# Mutational analysis of a minibinder against a Dolichocephalovirinae tail protein

The starting design is a 65-residue minibinder that lies along an exposed strand edge of its target, a tail protein (possibly a single domain of it) from an unclassified member of the Dolichocephalovirinae. All structures and outcomes described here are computed predictions that have not been tested experimentally.

Target sequence: MASVIYDSFMQDLATAGLNMDTDTFKVALVTSAYVADKGLHDRFNDITGEVVGTGYTQSGQVSDGTLTLDTALHRLDITFGNVTWAGSTLTARGCVIYKVGATPALSPLVAYVDFGQNVSSTSAAFAVTFSSALRLQN

Starting binder sequence: MEIEEVFIVFRDKNGKKIIKKVKAKSIDEVIKKQEEVYKKYPGPNYAIIKDKDGKKHQNNYVPLP

The predicted pose of the binder on its target:
Amino acid sequence: MASVIYDSFMQDLATAGLNMDTDTFKVALVTSAYVADKGLHDRFNDITGEVVGTGYTQSGQVSDGTLTLDTALHRLDITFGNVTWAGSTLTARGCVIYKVGATPALSPLVAYVDFGQNVSSTSAAFAVTFSSALRLQN
Amino acid sequence: MEIEEVFIVFRDKNGKKIIKKVKAKSIDEVIKKQEEVYKKYPGPNYAIIKDKDGKKHQNNYVPLP
């Protein structure tokens, strides 16, 4: 299953439903039971198959959004901080990035990121480093 | 942590799974090695980081869509 940006992210950006600079975002781990539907999934309450395991924090870990405007390249980069679950025993297929709202149904989705396989930890750190940015290119 | 061994797991251009041992003494160095792999073989990779106590930590190096 490929990584996707959820369609609703574009609308939520355009309608000020997201402030990528100041809002609180989380990264939650999901198993292969979650099948991202970029057209139909729009809020965290659409997420199924969230990881259950020792050391995993329900609903994920905070990951700060950072914006870099490059006027020479005419581009806005949106990056997310690395996240770690220490002392964890879990298996994940991917993760979802979302804005923390008042409830899961009020928590807009940003992206699903596929790890390319199931990845496991056993009483050790499970970490995610994002190698690139979400980009708005003009 | 005190890092003893690091392996990076990635897929080559044909989709074959490769496990490459690398030298790194810090998590930042591990991430730099994962970036080098990513530049040659775009796609997710992960590191298995064995500390001196024998624990195997994982770092997923993944592109945003």
């Amino acid at each position: 299953m490929a990584s996707v940006i959820y369609d609703s992210f574009m609308q939520d950006l355009a309608t000020a439903g997201l402030n990528m600079d100041t809002d609180t975002f989380k990264v939650a781990l999901v198993t292969s039971a979650y099948v991202a539907d970029k057209g139909l999934h729009d809020r965290f309450n659409d997420i199924t198959g969230e990881v259950v395991g020792t050391g995993y924090t329900q609903s994920g870990q905070v990951s700060d959004g950072t914006l870099t405007l490059d006027t020479a390249l005419h581009r806005l980069d949106i990056t997310f901080g690395n996240v770690t679950w220490a002392g964890s025993t879990l298996t994940a297929r991917g993760c979802v990035i979302y804005k923390v709202g008042a409830t899961p149904a009020l928590s807009p989705l940003v992206a699903y990121v596929d790890f390319g396989q199931n990845v496991s930890s056993t009483s050790a750190a499970f970490a995610v480093t994002f190698s690139s940015a979400l980009r708005l290119q003009n | 942590m005190e890092i003893e061994e690091v392996f990076i797991v990635f897929r080559d251009k044909n989709g074959k799974k490769i496990i490459k041992k690398v030298k790194a003494k810090s998590i930042d160095e591990v991430i730099k090695k994962q970036e080098e792999v990513y530049k040659k073989y775009p796609g997710p990779n992960y590191a298995i980081i064995k500390d001196k106590d024998g624990k195997k930590h994982q770092n997923n190096y993944v592109p945003l869509p």

The binder's fourth strand pairs with target residues A125 to S131 through backbone hydrogen bonds from Q58, N60 and V62. Binder N60 and V62 face a hydrophobic surface formed by target V113, F115, F126, V128 and F130, while H57, N59 and Y61 lie on the strand's other face. The binder's terminal L64 and P65 extend to target L134 and its surroundings, and binder I31, P44 and Y46 add flanking contacts.

Each variant is compared with its parent, the best design up to that point. Mutations come in pairs, so their individual effects are generally not separable.

## 1. H57M/V62S

Binder H57, on the pairing strand, contacts target A124 and A125 and hydrogen bonds to the A125 backbone. V62 rests against target V113, F115 and F130. Predicted affinity is lower, and the parent is kept. The variant cannot be placed reliably, but methionine lacks histidine's polar ring and serine offers little hydrophobic surface, so either could contribute.

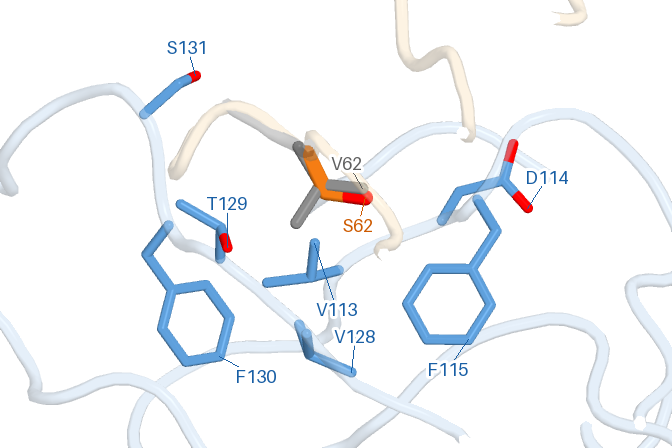
V62S near target V113, F115 and F130, with the old side chain in gray, the new one in orange and target residues in blue. Throughout, dashed lines are the polar contacts of just the one model drawn; the text follows the consensus of the predictions, so the two can differ.

## 2. N59S/V62T

Binder N59 touches target A127 and hydrogen bonds to T129, while V62 faces the hydrophobic surface. Predicted affinity is essentially unchanged, so the parent stays. S59 loses the hydrogen bond and only grazes A127, but T62 retains valine's contacts, probably because it has the same branched shape. A new backbone bond from binder K56 to target T122 may offset the loss.

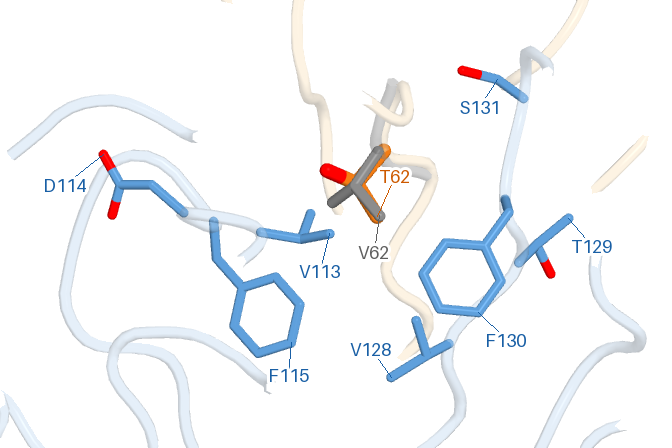
V62T beside target V113, F115, V128 and F130.

## 3. Q58I/V62I

Besides pairing with target A125 and A127, binder Q58 hydrogen bonds to the S120 backbone. V62 contacts target V113, F115 and F130. The predicted effect is strongly positive, and this variant becomes the parent. I58 exchanges the S120 bond for contact with S121 and F126, and I62 additionally reaches V128. Isoleucine favors strand conformations, and the pair likely buries more hydrophobic surface while preserving the backbone pairing.

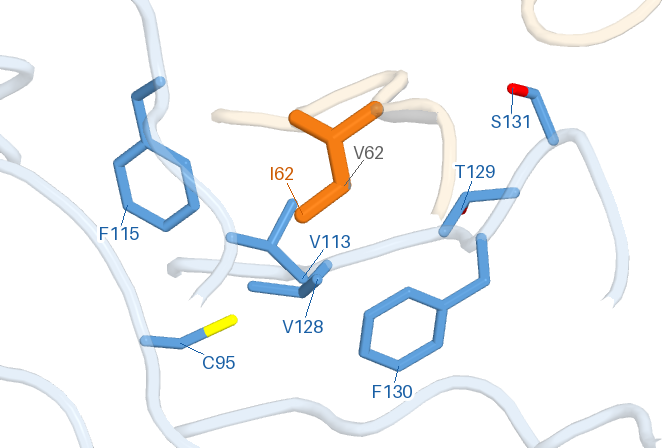
V62I among target C95, V113, F115, V128 and F130.

## 4. N59D/N60D

Binder N59 hydrogen bonds to target T129. N60 lies against target F115, F126 and V128, with its side chain bonded to the A127 backbone. The pair is predicted to diminish binding sharply and is discarded. No dependable binding mode emerges. Aspartate cannot donate a hydrogen bond as asparagine does, and at position 60 it would bring a charge against hydrophobic residues, which is probably costly.

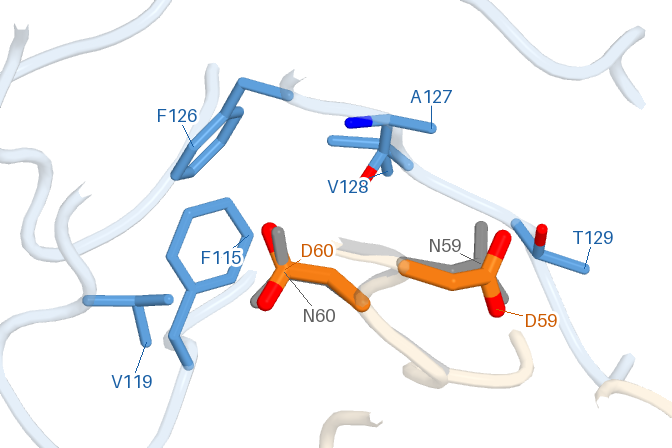
N59D and N60D laid onto the parent's pose, near target F115, F126, A127 and T129.

## 5. P44F/I58L

Binder P44 touches target F115 from a loop, and I58 contacts target S121 and F126. Predicted affinity is much lower, leaving the parent in place. The position of the binder becomes uncertain, so contacts offer no explanation. Phenylalanine may disturb a loop shaped by proline, or leucine's different branching may suit the strand less well.

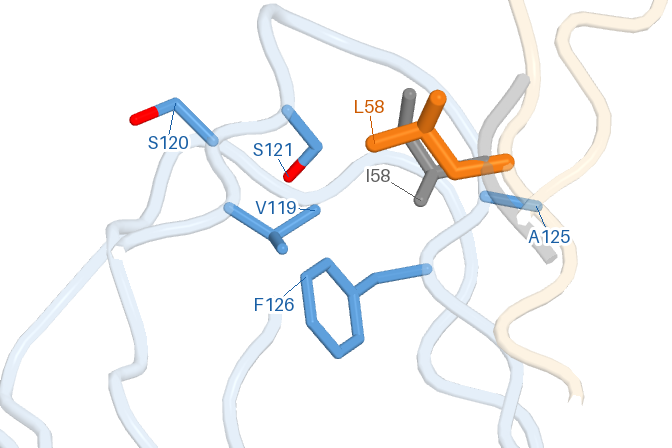
I58L near target V119, S121 and F126.

## 6. R11W/N60Q

Binder R11, on the first strand, has only marginal contact with target G116 and Q117. N60 bonds to the target A127 backbone from beside F126. The predicted effect is negative, and neither mutation is retained. W11 rests against Q117, while Q60 keeps the strand pairing but loses the side-chain bond and the F126 contact. Glutamine's extra methylene may carry the amide out of position.

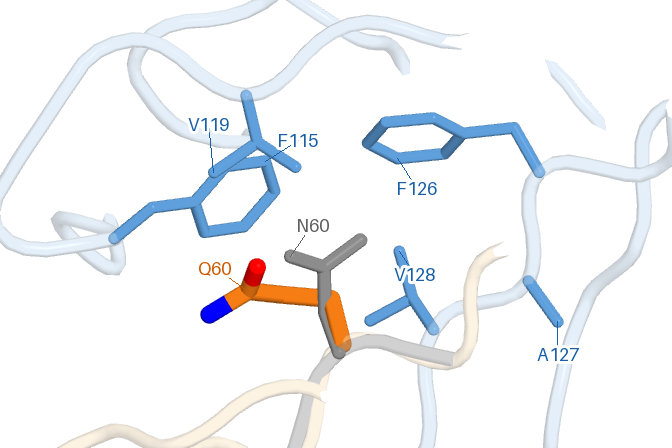
N60Q with target F115, F126, A127 and V128.

## 7. Y61E/L64I

Binder Y61 lies over target T129 and S131. In the terminal loop, L64 contacts target F130, S132, A133 and L134. This combination is predicted to diminish binding greatly, and the parent stands. No reliable complex is obtained. Possible causes are the new charge at position 61 and a poorer fit of isoleucine, which branches closer to the backbone, at position 64.

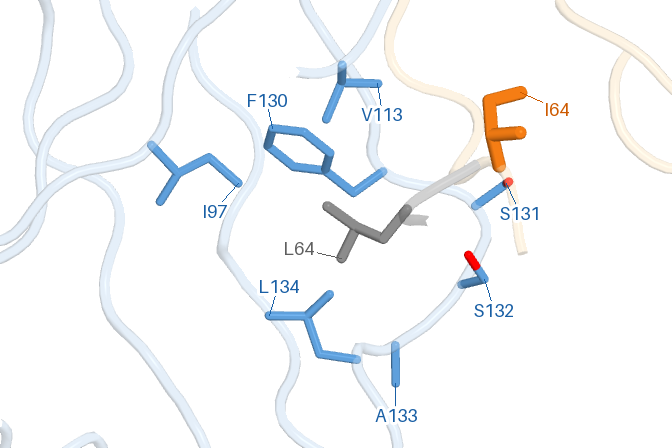
L64I laid onto the parent's pose, near target F130, S132, A133 and L134.

## 8. N59V/N60I

The side chains of binder N59 and N60 hydrogen bond to target T129 and the A127 backbone, respectively. Predicted affinity falls steeply, and the variant is dropped. I60 keeps asparagine's nonpolar contacts and adds V119, but both side-chain bonds disappear. Binder I31 also loses target T129, and I62 loses V128. Added hydrophobic surface apparently does not compensate for the polar interactions here.

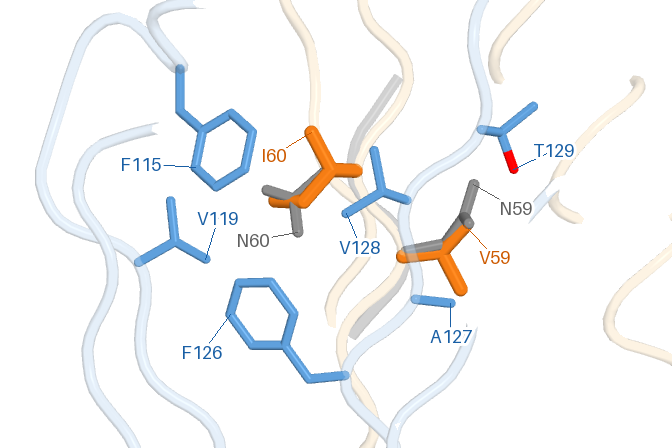
N59V and N60I beside target F115, V119, F126, A127 and T129.

## 9. P44L/H57Q

Binder P44 contacts target F115, while H57 covers target A124 and A125 and bonds to the A125 backbone. The predicted effect is large and negative, so the parent is unchanged. L44 still touches F115, but Q57 keeps only a contact with A125. The N59 bond to target T129 and the N60 contact with F115 also vanish, suggesting that the disturbance spreads along the strand.

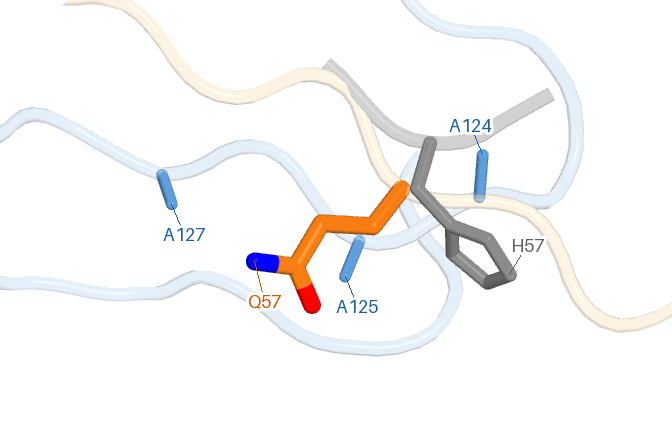
H57Q next to target A124, A125 and A127.

## 10. K56R/N59H

Binder K56, early in the pairing strand, only brushes target A124, and N59 bonds to target T129. Predicted affinity stays about level, and the parent is retained. R56 remains peripheral, while H59 preserves the hydrogen bond and lies against A127 and T129. Both mutations keep much of the original chemistry, which probably explains the tolerance.

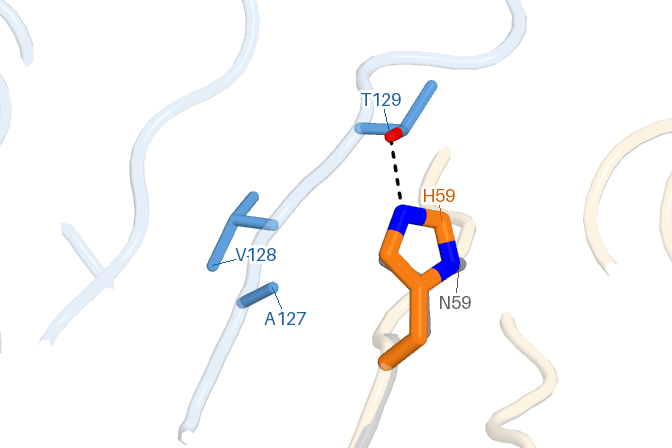
N59H over target A127, V128 and T129.

## 11. K55E/N59V

Binder K55 lightly touches target S123 and A124, and N59 contacts target A127 and bonds to T129. The mutations are predicted to diminish binding and are not carried forward. E55 makes no persistent contact, V59 touches only A127, and binder H57 loses its bond to target A125. Variant 2 tolerated losing the T129 bond, so the charge reversal or the loosening of H57 may matter more.

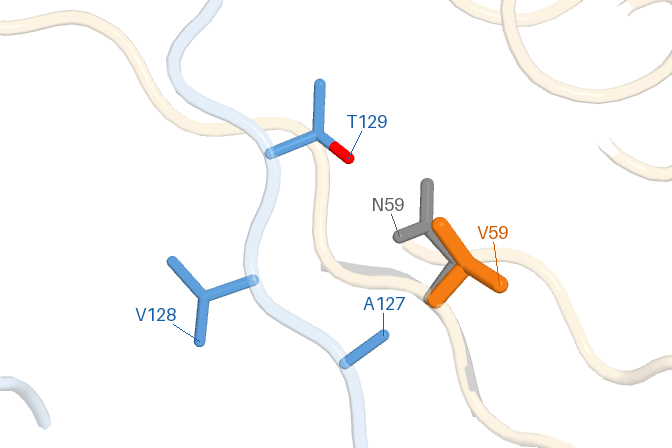
N59V against target A127, V128 and T129.

## 12. I31V/N60Q

Binder I31 reaches target T129 from the helix, and N60 sits against target F115, F126 and V128. Predicted affinity is lower, so the parent remains. The shorter V31 scarcely reaches T129, and Q60 again loses F126 and the side-chain bond to A127. The same losses occur in variant 6, which points to N60Q as a likely shared cause.

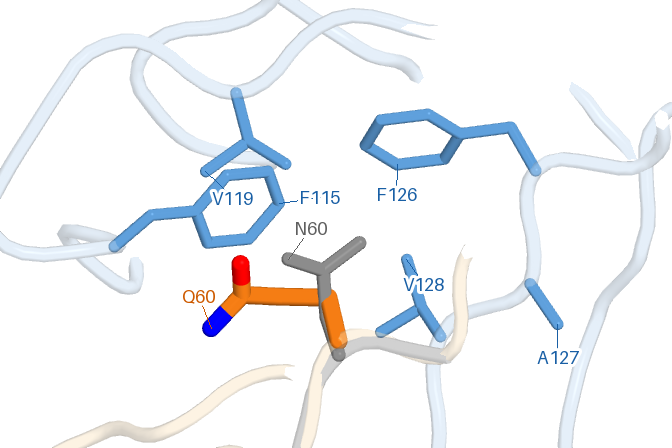
N60Q near target F115, V119, F126 and A127.

## 13. K17E/Y61Q

Binder K17, on the second strand, has no lasting target contact, while Y61 covers target T129 and S131. The pair is predicted to boost binding and becomes the new parent. E17 comes just within reach of Q117, and Q61 touches only S131. Binder N59 now lies closer against T129, and L64 reaches target F80. Removing the ring may let the strand settle, although a contribution from the charge change cannot be excluded.

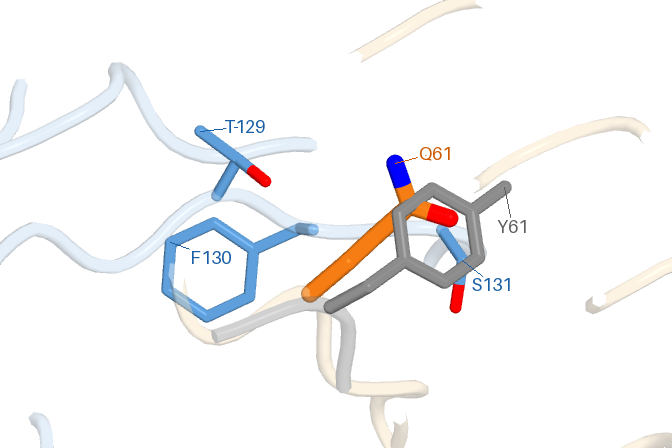
Y61Q beside target T129, F130 and S131.

## 14. I58Q/Q61F

Binder I58 contacts target S121 and F126, and Q61 touches target S131. Predicted affinity is far lower, and variant 13 remains the parent. Q58 contacts V119 and F126, and F61 spans T129 and S131, while binder I31 and N59 lose close contact with T129 and N60 with F115. Restoring glutamine at 58 and a ring at 61 plausibly undoes part of both earlier gains.

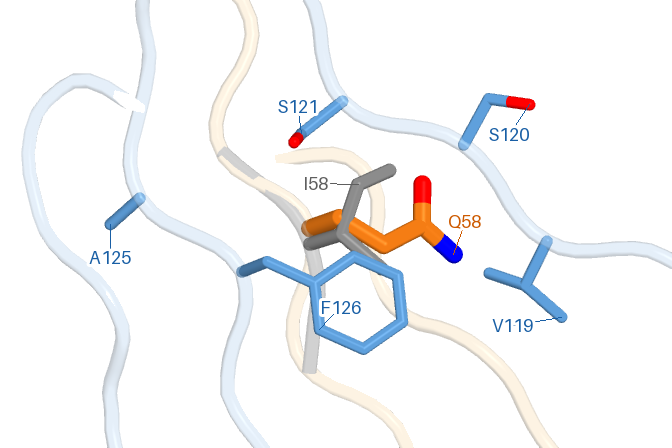
I58Q near target V119, S120, S121 and F126.

## 15. K55N/N60A

Binder K55 sits at the margin near target S123 and A124, whereas N60 lies in the middle of the paired strand, against target F115, F126 and V128. The predicted effect is strongly negative, and the variant is set aside. N55 contacts S123, and A60 retains backbone pairing and V128. Alanine is probably too small, as it loses both phenylalanines and the side-chain bond to A127. New hydrogen bonds from binder E17 and Y46 to target Q117 do not make up the difference.

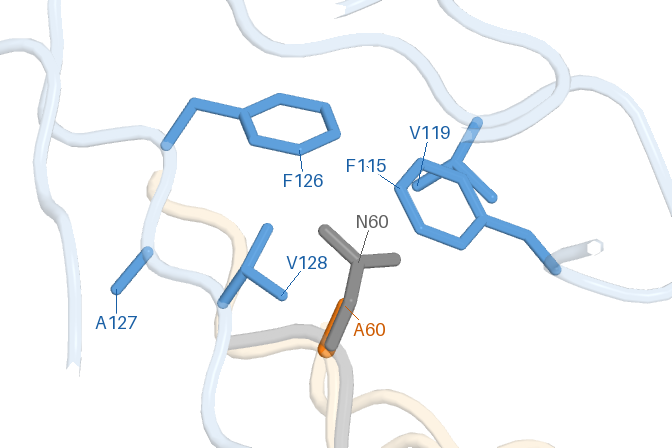
N60A facing target F115, F126, A127 and V128.

## 16. K55N/Q61S

Binder K55 skims target S123 and A124, and Q61 rests on target S131. This pair is predicted to diminish binding substantially and is not adopted. The binder shifts: N55 bonds to the A125 backbone, S61 hardly meets S131 and S132, and binder I31, Y38 and P44 lose their target contacts. E17 forms a salt bridge with target R93 but also approaches the like-charged D114. The lost flanking contacts may explain the result, but the cause of the shift is unclear.

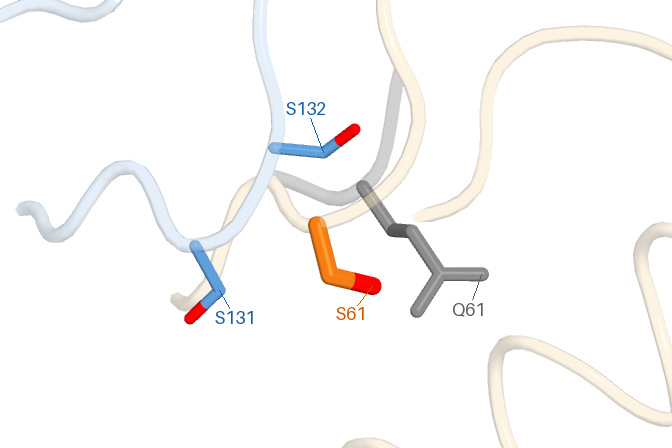
Q61S near target S131 and S132, with the parent laid onto the new pose.

## Final design and target preferences

The best design is variant 13, which carries K17E/Q58I/Y61Q/V62I. Its predicted affinity is much higher than that of the starting design, and its interface is modelled with confidence.

Final binder sequence: MEIEEVFIVFRDKNGKEIIKKVKAKSIDEVIKKQEEVYKKYPGPNYAIIKDKDGKKHINNQIPLP

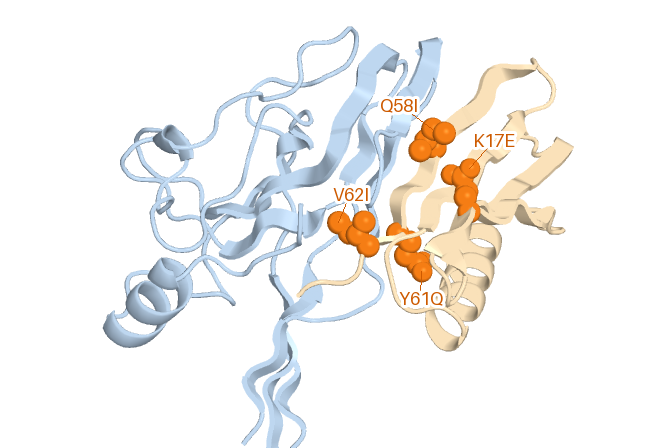
The final complex, with the target in pale blue, the binder in pale orange and side chains that differ from the start as orange spheres.

The predictions favor a binder strand paired with target A125 to S131, with positions 58, 60 and 62 carrying the core of the interface. Isoleucine is favored at 58 and 62, facing target F126 and the V113, F115, V128 and F130 surface, although the two were introduced together. Between them, position 60 favors asparagine, which fits against the hydrophobic residues while bonding to the A127 backbone. Every variant with a charged, longer, smaller or hydrophobic replacement there has lower predicted affinity.

On the opposite face, the predictions favor histidine at 57, a neutral polar residue at 59 and glutamine at 61, the last alongside E17. Binder P44, K55 and L64 are best retained, though each was changed only together with another residue. The predictions argue against acidic residues along the pairing strand, serine at 61 or 62, and added hydrophobic bulk that comes at the expense of side-chain hydrogen bonds to the target backbone at 57 or 60.